Client: The target is a Fur family transcriptional regulator from Erysipelothrix larvae.

Target sequence: MLMITKQRKRILDLIMQSDVHLSAEMVHDILKNDIDPIGVATVYRALNLLYEAGYINRIHHPQYGYVYDKNVNEHYHFHCTKCHNILDVDLPYGEGINEEIKRHINGDVCSHSLMFEGICEDCKKNTES

Starting minibinder: QSARERFREIAREEADEIFALMKARADADDDDDAADADDDEEYKLLAKLGFTSSEIHSLFAFFEEEKGRKSTEDLREAFFRRFLAIAEAKQ

Modelled complex:
């Protein structure tokens, strides 16, 4: 059972309040300048423990490692191959895919995930100019 | 002994020192609210060696991802290789 210590709660609250997917570096940069600073080792340990316990999710970033996601529900992501931002895809989770795969493998399908790759709107405008 | 061999030897010694600190902290299973712990020591040491924040965080991310998958010896070697790649790119 994960014990939510004071420092783990501060890191969790930061993730929950953020409008963007924060990396461990961003978390460290923010919290090392706080009145009660949190060091790099605590940041990485806390993020890993919070992820393993299911309080947050993480998204693999091809260049920067992980970014952390307050939304632990099933949803989709889009990676821009030019700017490398990872965006949430506002698309209902396709439960029907799970049901179709269940018929093909004769087993239970609990979930799936998708990371779409391409060029985001901003980069598409810059490329066209 | 060539300059390239000496650089690699020094990098091995530096990487092993940092690795030992990171591994000892990971194995200790300490409460992260401990008031006297210097939980930024590895960062400060790497910064003193000229690593940027981004490079330091890439080493921490690598260590955290791989520590559950590798023996200590395999992890140390993999950490050294990543450390060396960063150090060589800075020359």
């Amino acid at each position: 059972m994960l014990m939510i210590t004071k420092q783990r709660k501060r890191i969790l609250d930061l993730i929950m309040q953020s409008d963007v997917h924060l990396s461990a570096e961003m978390v460290h940069d923010i919290l090392k300048n706080d009145i009660d600073p949190i060091g790099v080792a605590t940041v990485y340990r806390a993020l890993n423990l919070l992820y393993e316990a299911g309080y947050i999710n993480r998204i693999h970033h091809p260049q920067y490692g992980y970014v952390y996601d307050k939304n632990v529900n099933e949803h989709y992501h889009f990676h821009c191959t030019k700017c490398h931002n990872i965006l949430d895809v506002d698309l209902p989770y396709g439960e029907g895919i799970n049901e179709e795969i269940k018929r093909h493998i004769n087993g239970d399908v609990c979930s799936h995930s998708l990371m779409f790759e391409g060029i985001c709107e901003d980069c598409k405008k810059n490329t066209e100019s | 002994q060539s300059a390239r061999e000496r650089f690699r030897e020094i990098a091995r010694e530096e990487a092993d020192e940092i690795f030992a600190l990171m591994k000892a902290r990971a194995d200790a299973d300490d409460d992260d609210d401990a008031a006297d712990a210097d939980d930024d020591e590895e960062y400060k040491l790497l910064a003193k060696l000229g690593f940027t924040s981004s490079e330091i965080h890439s080493l921490f991310a690598f260590f955290e991802e791989e520590k559950g998958r590798k023996s200590t010896e395999d992890l140390r070697e993999a950490f050294f290789r990543r450390f060396l790649a960063i150090a060589e790119a800075k020359q």

Consultant: Every structure and binding outcome here is a computed prediction, not a measurement.

Client: The first round is Y43F/H57D. Binder Y43, in helix 3, lies against target H28 and V40. Binder H57, in helix 4, touches target E25 and hydrogen-bonds to H28 and Y44. Is binding preserved?

Consultant: No, predicted binding drops sharply, and no reliable complex emerges. Aspartate may be too short for the histidine's hydrogen bonds and repelled by target E25, though the lost tyrosine hydroxyl could also matter. The start remains the working design.

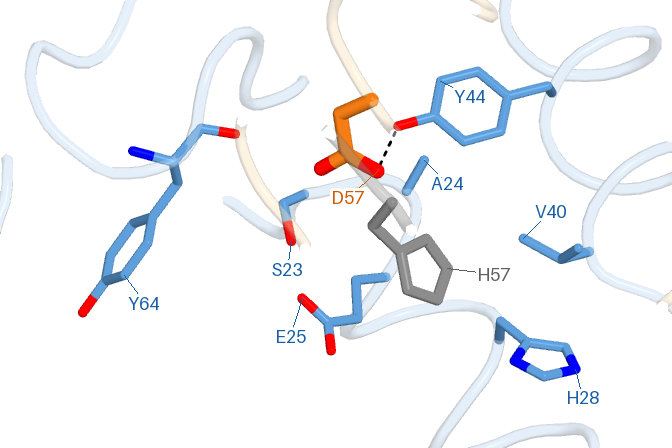
H57D beside target E25, H28, V40 and Y44, with the old side chain gray, the new one orange and target residues blue. These views use one predicted model apiece and draw its polar contacts as dashes; only those that persist from model to model count as bonds in the text.

Client: Binder D33, in helix 2, grazes target T5, K6 and Q7, while F60, in helix 4, covers target V40, A41 and Y44. Will the target be bound less tightly after D33E/F60H?

Consultant: Yes, less tightly in the prediction, so both are dropped. E33 finds no lasting partner. H60 keeps the same neighbours, but binder D39 and D40 lose hydrogen bonds. A more polar ring may suit this largely nonpolar patch poorly.

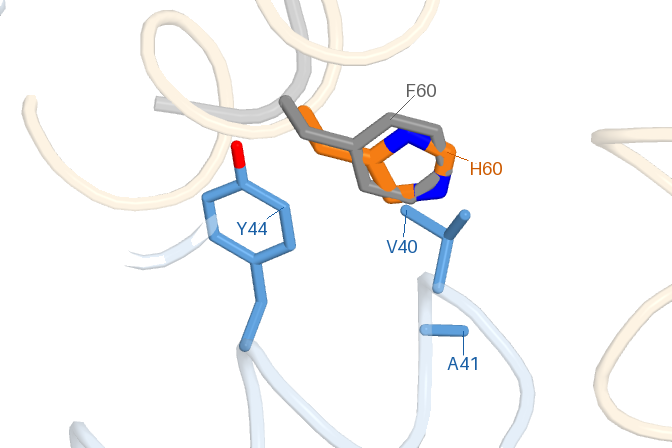
F60H with target V40, A41 and Y44.

Client: Binder E64, in helix 4, rests on target Y44, and Y43 on target H28 and V40. Does Y43K/E64M weaken the interaction?

Consultant: Yes, it is predicted to weaken, and the working design stands. M64 reaches target Y44 and R45, but K43 keeps only V40, and binder D39 loses hydrogen bonds to the target backbone. Lysine probably substitutes poorly for a broad ring, although either mutation could be responsible.

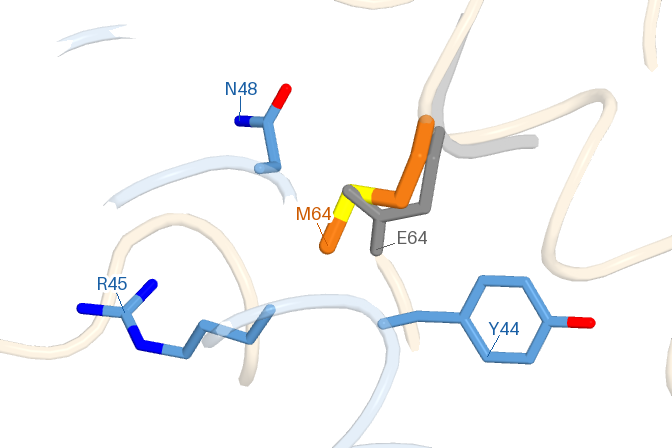
E64M with target Y44, R45 and N48.

Client: Binder D39, in a loop, hydrogen-bonds to target T42 and the backbone from G39 to A41. H57 bonds to target H28 and Y44. Does D39K/H57Y retain, exceed or fall short of the working design's binding?

Consultant: It falls short in the model and is set aside. K39 trades its network for a salt bridge to target D36 and a bond to the P37 backbone. Y57 still bonds to target H28 but loses the side-chain bond to Y44. The new contacts apparently don't repay the old ones.

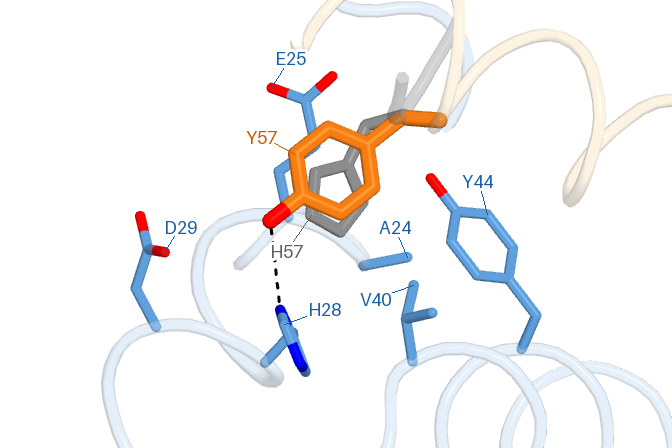
H57Y with target E25, H28, V40 and Y44.

Client: Binder D30, in a loop, only brushes target R45, as E65 in helix 4 does target Y66. What's the verdict on D30V/E65M?

Consultant: Neutral. Predicted binding is unchanged, so neither is adopted. V30 settles against target R45, and M65 against G65 and Y66, while binder D40 and Y43 lose touch with target H28. Gains and losses may cancel.

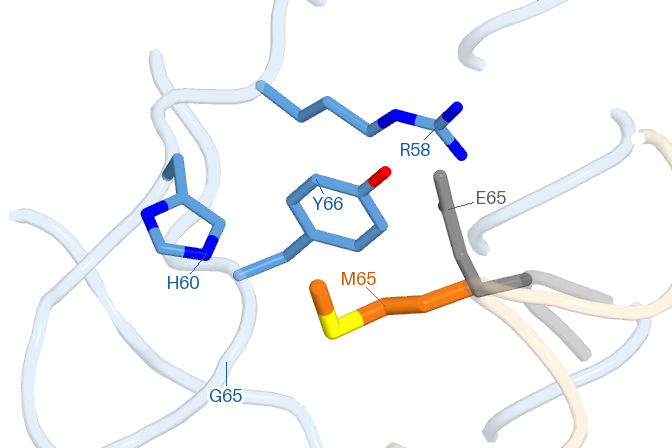
E65M with target R58, H60, G65 and Y66.

Client: I'm thinking about E42K/E65A. Binder E42, in helix 3, skims target A41, and E65 skims target Y66. Worth it?

Consultant: Probably not. Binding is predicted to fall steeply, with no dependable placement of the binder, so we discard it. Such light contacts don't explain that. One guess is that making the binder less negative hurts on a surface bearing target K6, R8 and R45.

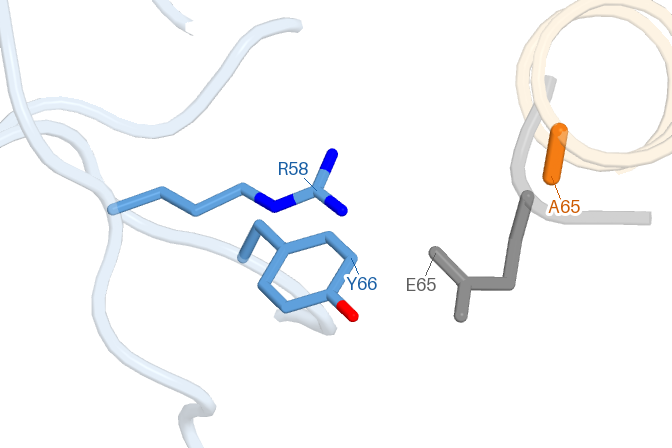
E65A with target R58 and Y66.

Client: Neither binder E5, in helix 1, nor K67, in helix 4, has a consistent target contact. Is binding preserved in E5F/K67R?

Consultant: Preserved and improved, according to the prediction, and this becomes the working design. F5 stays off the target, and R67 sits near the like-charged target R45, so their contacts don't explain it. Binder A61 now meets target Y44 and E64 meets N48, while D39 loosens. The effect may be indirect.

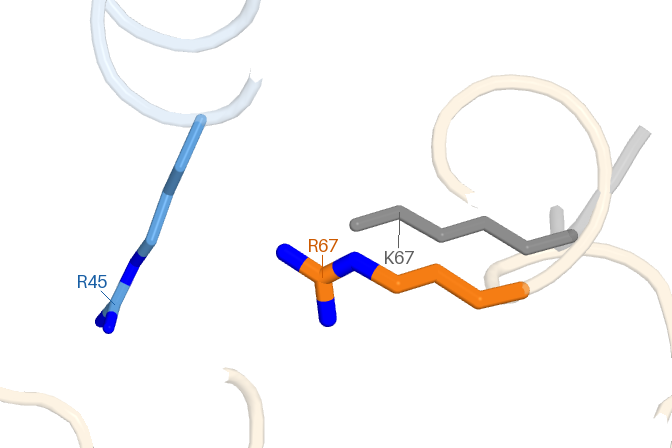
K67R with target R45.

Client: Binder M22, in helix 1, has no regular partner on the target, while Y43 leans on target H28 and V40. Will the target be bound less tightly after M22L/Y43K?

Consultant: Yes, far less tightly in the model, which cannot place the binder with confidence. We keep the working design. Both variants carrying K43 have lost ground, so I suspect a positive, flexible chain is unwelcome near target H28 and K32.

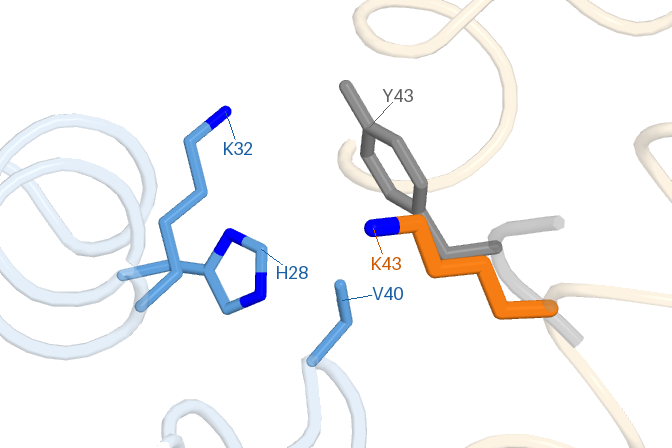
Y43K with target H28, K32 and V40.

Client: Binder D31, in a loop, touches target T5, and A61, in helix 4, touches target Y44. Does D31Y/A61L weaken the interaction?

Consultant: No, the predicted interaction is essentially unaffected, and the working design stays. Y31 moves to target M3, and L61 spans target Y44 and Y66. The salt bridge to target R45 passes from binder D29 to D30. There seems to be room for larger side chains here, without any reward.

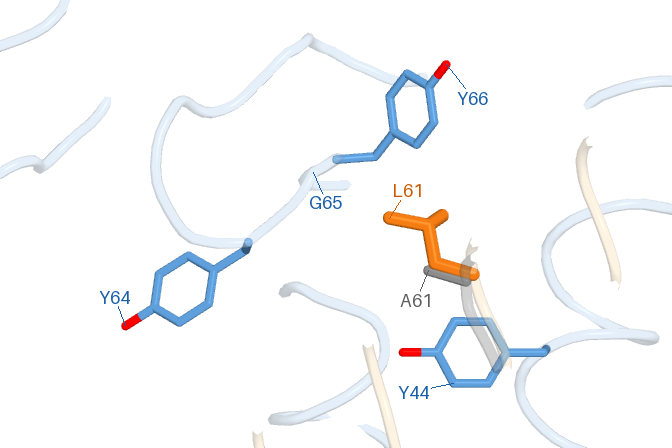
A61L with target Y44, Y64, G65 and Y66.

Client: Binder D31 contacts target T5, and the loop residue D38 just reaches target P37. Does D31E/D38E retain, exceed or fall short of the working design's binding?

Consultant: It is predicted to fall short, so it goes no further. E31 leaves the target, and E38 still only grazes P37. Y31 also gave up target T5 without harm, so that loss is an incomplete explanation. Glutamate may support these loops less well than the shorter aspartate.

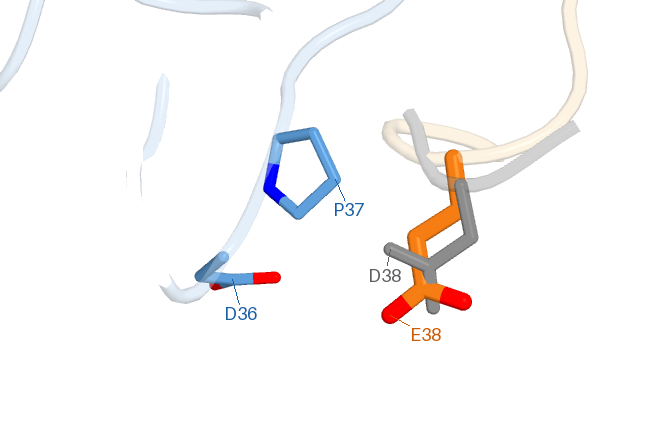
D38E with target D36 and P37.

Client: What's the verdict on D31E/Y43L? Again, binder D31 starts against target T5, and Y43 against target H28 and V40.

Consultant: Unfavourable, with much weaker predicted binding, and we leave it. E31 again disengages, and L43 holds target V40 but not H28. A new salt bridge from binder E65 to target R58 doesn't rescue it. Hydrophobicity alone seems insufficient at 43, though D31E may share the blame.

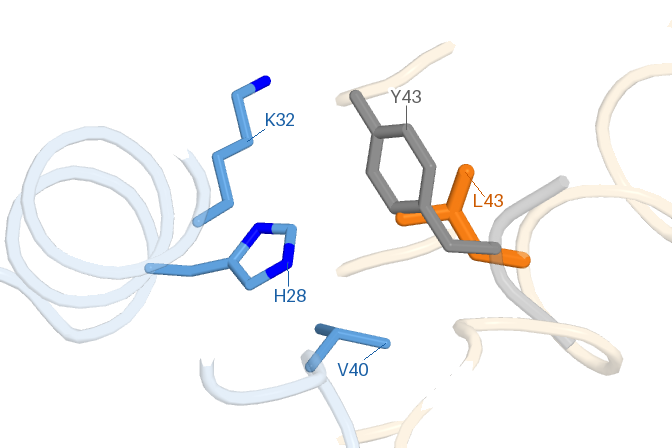
Y43L with target H28, K32 and V40.

Client: I'm thinking about K23I/F60A. Binder K23, in helix 1, makes no sustained target contact, and F60 lies across target V40, A41 and Y44. Worth it?

Consultant: Probably, yes. A gain in binding is predicted, making this the working design. I23 remains off the target and A60 touches only Y44. However, binder E42 now meets target V40 and bonds to the A41 backbone, and binder D30 forms a salt bridge with target R8. Removing the ring, which histidine did not do, may let the binder seat better, but K23I could contribute too.

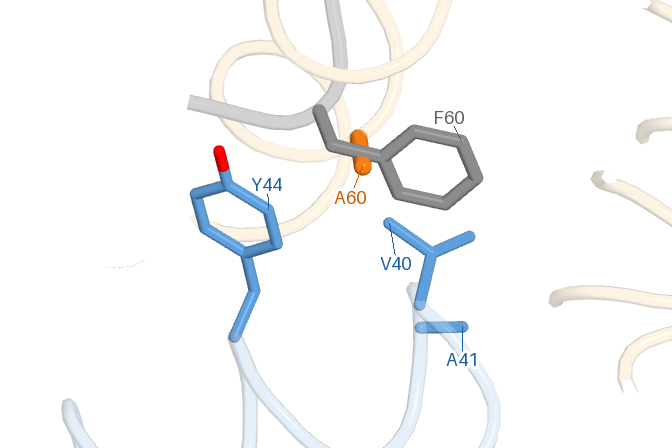
F60A with target V40, A41 and Y44.

Client: Binder A35, in helix 2, nestles against target Q7 and bonds to it through its backbone. S53, in helix 4, now only brushes target E25. Is binding preserved in A35L/S53E?

Consultant: No, it's greatly reduced in the model, so the pair is rejected. The binder shifts, L35 leaves Q7, and binder D29 loses a salt bridge to target R8. E53 pairs with target K32 but sits near target D29. Repulsion from that acidic part of the target could be displacing it.

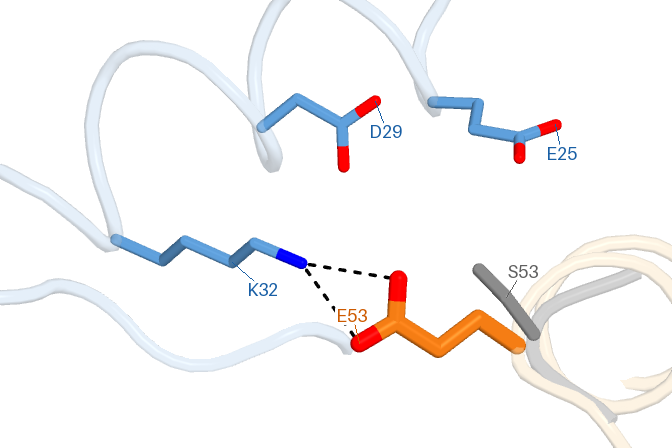
S53E with target E25, D29 and K32.

Client: Binder A26, in helix 1, grazes target R45. E64 now lies along target Y44, R45 and N48, hydrogen-bonding to N48. Will the target be bound less tightly after A26E/E64Y?

Consultant: Yes, much less tightly by prediction, and neither is kept. E26 gains a salt bridge to target R45, and Y64 touches A41, Y44 and R45, but the N48 bond disappears. The binder moves, breaking D29's link to target R8 and D38's to I38 and G39. Added bulk around R45 may force that movement.

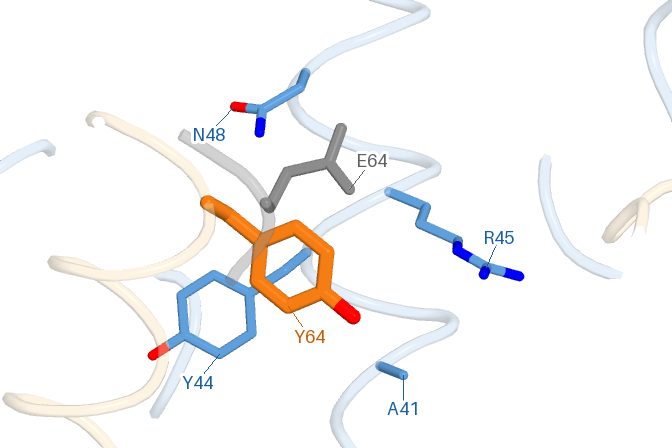
E64Y with target A41, Y44, R45 and N48.

Client: Binder E9, in helix 1, and S54, in helix 4, have no stable target contacts. Does E9D/S54K weaken the interaction?

Consultant: No, it is essentially unaffected in the prediction. Neither new side chain engages the target, which probably accounts for that. The working design is unchanged.

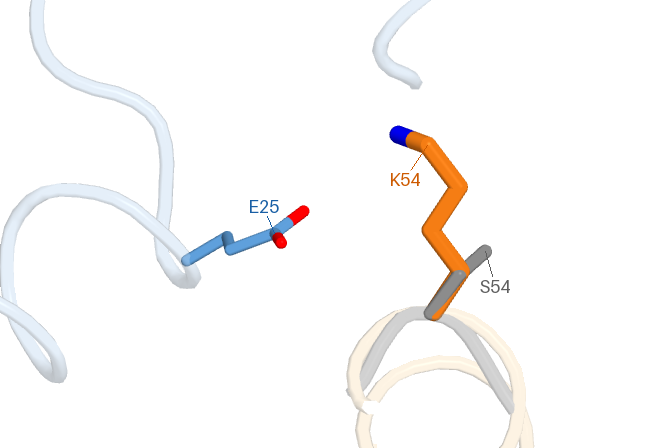
S54K with target E25.

Client: Binder D32, in helix 2, sits against target T5 and K6 and bonds to the K6 backbone. D38 now touches target I38 and bonds to T42 and the G39 backbone. Does D32E/D38A retain, exceed or fall short of the working design's binding?

Consultant: It falls far short in the model, with no trustworthy bound arrangement, and is discarded. Alanine cannot make side-chain hydrogen bonds, and glutamate may overshoot the target backbone. Both aspartates look like anchors, but this pair can't separate their roles.

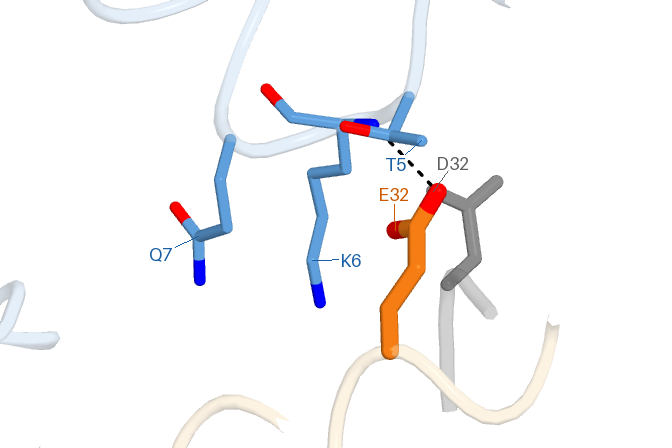
D32E with target T5, K6 and Q7.

Client: What's the verdict on M22L/A35L? Binder M22 now skims target A41, and A35 has its close contact and backbone bond with target Q7.

Consultant: Neutral, with no predicted change, so the working design stays. L22 still skims A41, L35 only grazes Q7, and binder E42 lets go of target V40 and A41. Those contacts seem dispensable. Tolerance of both leucines also points toward Y43K and S53E as the trouble in their earlier pairings.

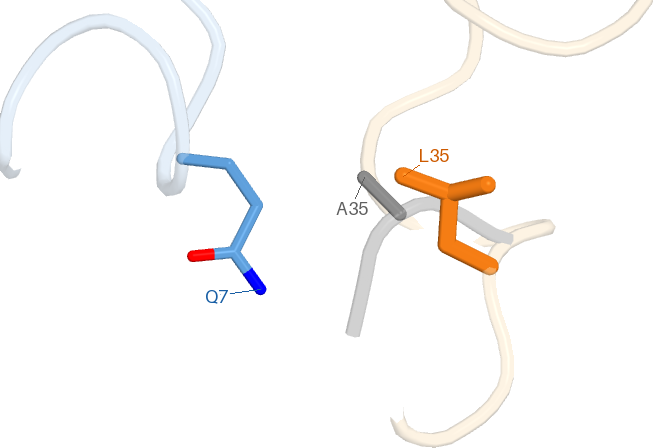
A35L with target Q7.

Client: I'm thinking about D29A/I56L. Binder D29, in helix 1, forms salt bridges with target R8 and R45, and I56, in helix 4, brushes target V40. Worth it?

Consultant: Probably not; binding is predicted to fall heavily, so we pass. A29 touches R45 but has no charge to pair with either arginine, and L56 leaves the target. Binder D38 and D40 also lose their bonds to target T42 and H28, respectively. The missing salt bridges are the likelier cause.

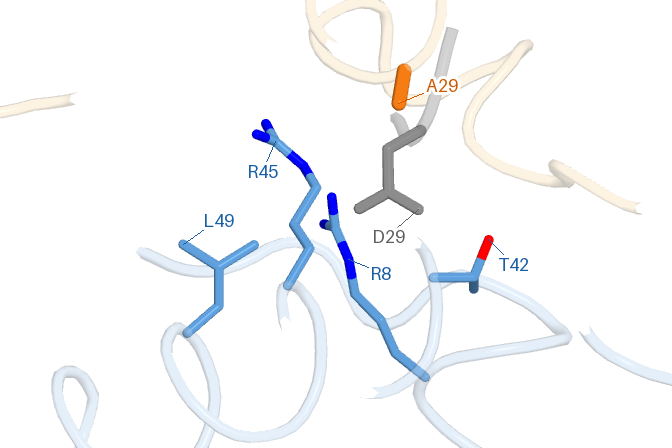
D29A with target R8, T42, R45 and L49.

Client: Binder E42 touches target V40 and bonds to the A41 backbone, while Y43 rests on target H28 and V40. Is binding preserved in E42L/Y43N?

Consultant: No, predicted binding is reduced, and neither is carried forward. L42 only grazes target A41, and N43 only G39 and V40. Binder R25 gains target T42 and R45, but D38 loses its hold. Since E42's contacts were lost harmlessly before, the missing tyrosine is my main suspect.

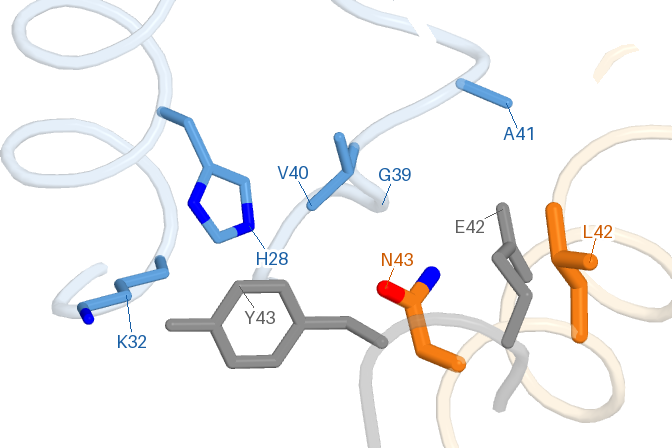
Y43N and E42L with target H28, K32, G39, V40 and A41.

Client: Which design is best overall?

Consultant: The one carrying E5F/K23I/F60A/K67R. It is predicted to bind far better than the start, with a confidently modelled interface.

Final sequence: QSARFRFREIAREEADEIFALMIARADADDDDDAADADDDEEYKLLAKLGFTSSEIHSLAAFFEEERGRKSTEDLREAFFRRFLAIAEAKQ

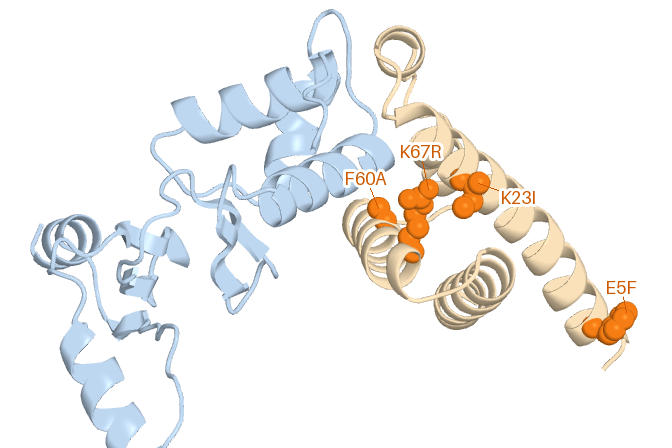
The whole final complex, with the target pale blue, the binder pale orange and side chains that differ from the start as orange spheres.

Client: What does this target want from a binder?

Consultant: The predictions favor acidic side chains facing its basic residues: binder D29 with target R8 and R45, D30 with R8, and D36 with K6. They also favor short aspartates at binder 32, 38 and 40, hydrogen-bonding to the target backbone at K6, G39 and V40, and to T42 and H28.

Around target H28, V40 and Y44, they favor tyrosine at binder 43 for broad contact and histidine at 57 for contact plus hydrogen bonds. Every variant replacing either has weaker predicted binding. Along target Y44, a small alanine suits binder 60, and glutamate at 64 reaches target N48. Binder F5, I23 and R67 come with predicted gains that their contacts don't explain.

Avoid removing or lengthening the anchoring aspartates, placing an acid at binder 53 or 57 near target E25 and D29, or crowding target R45 from binder 26 and 64. Because the mutations come in pairs, each single-position preference remains an inference.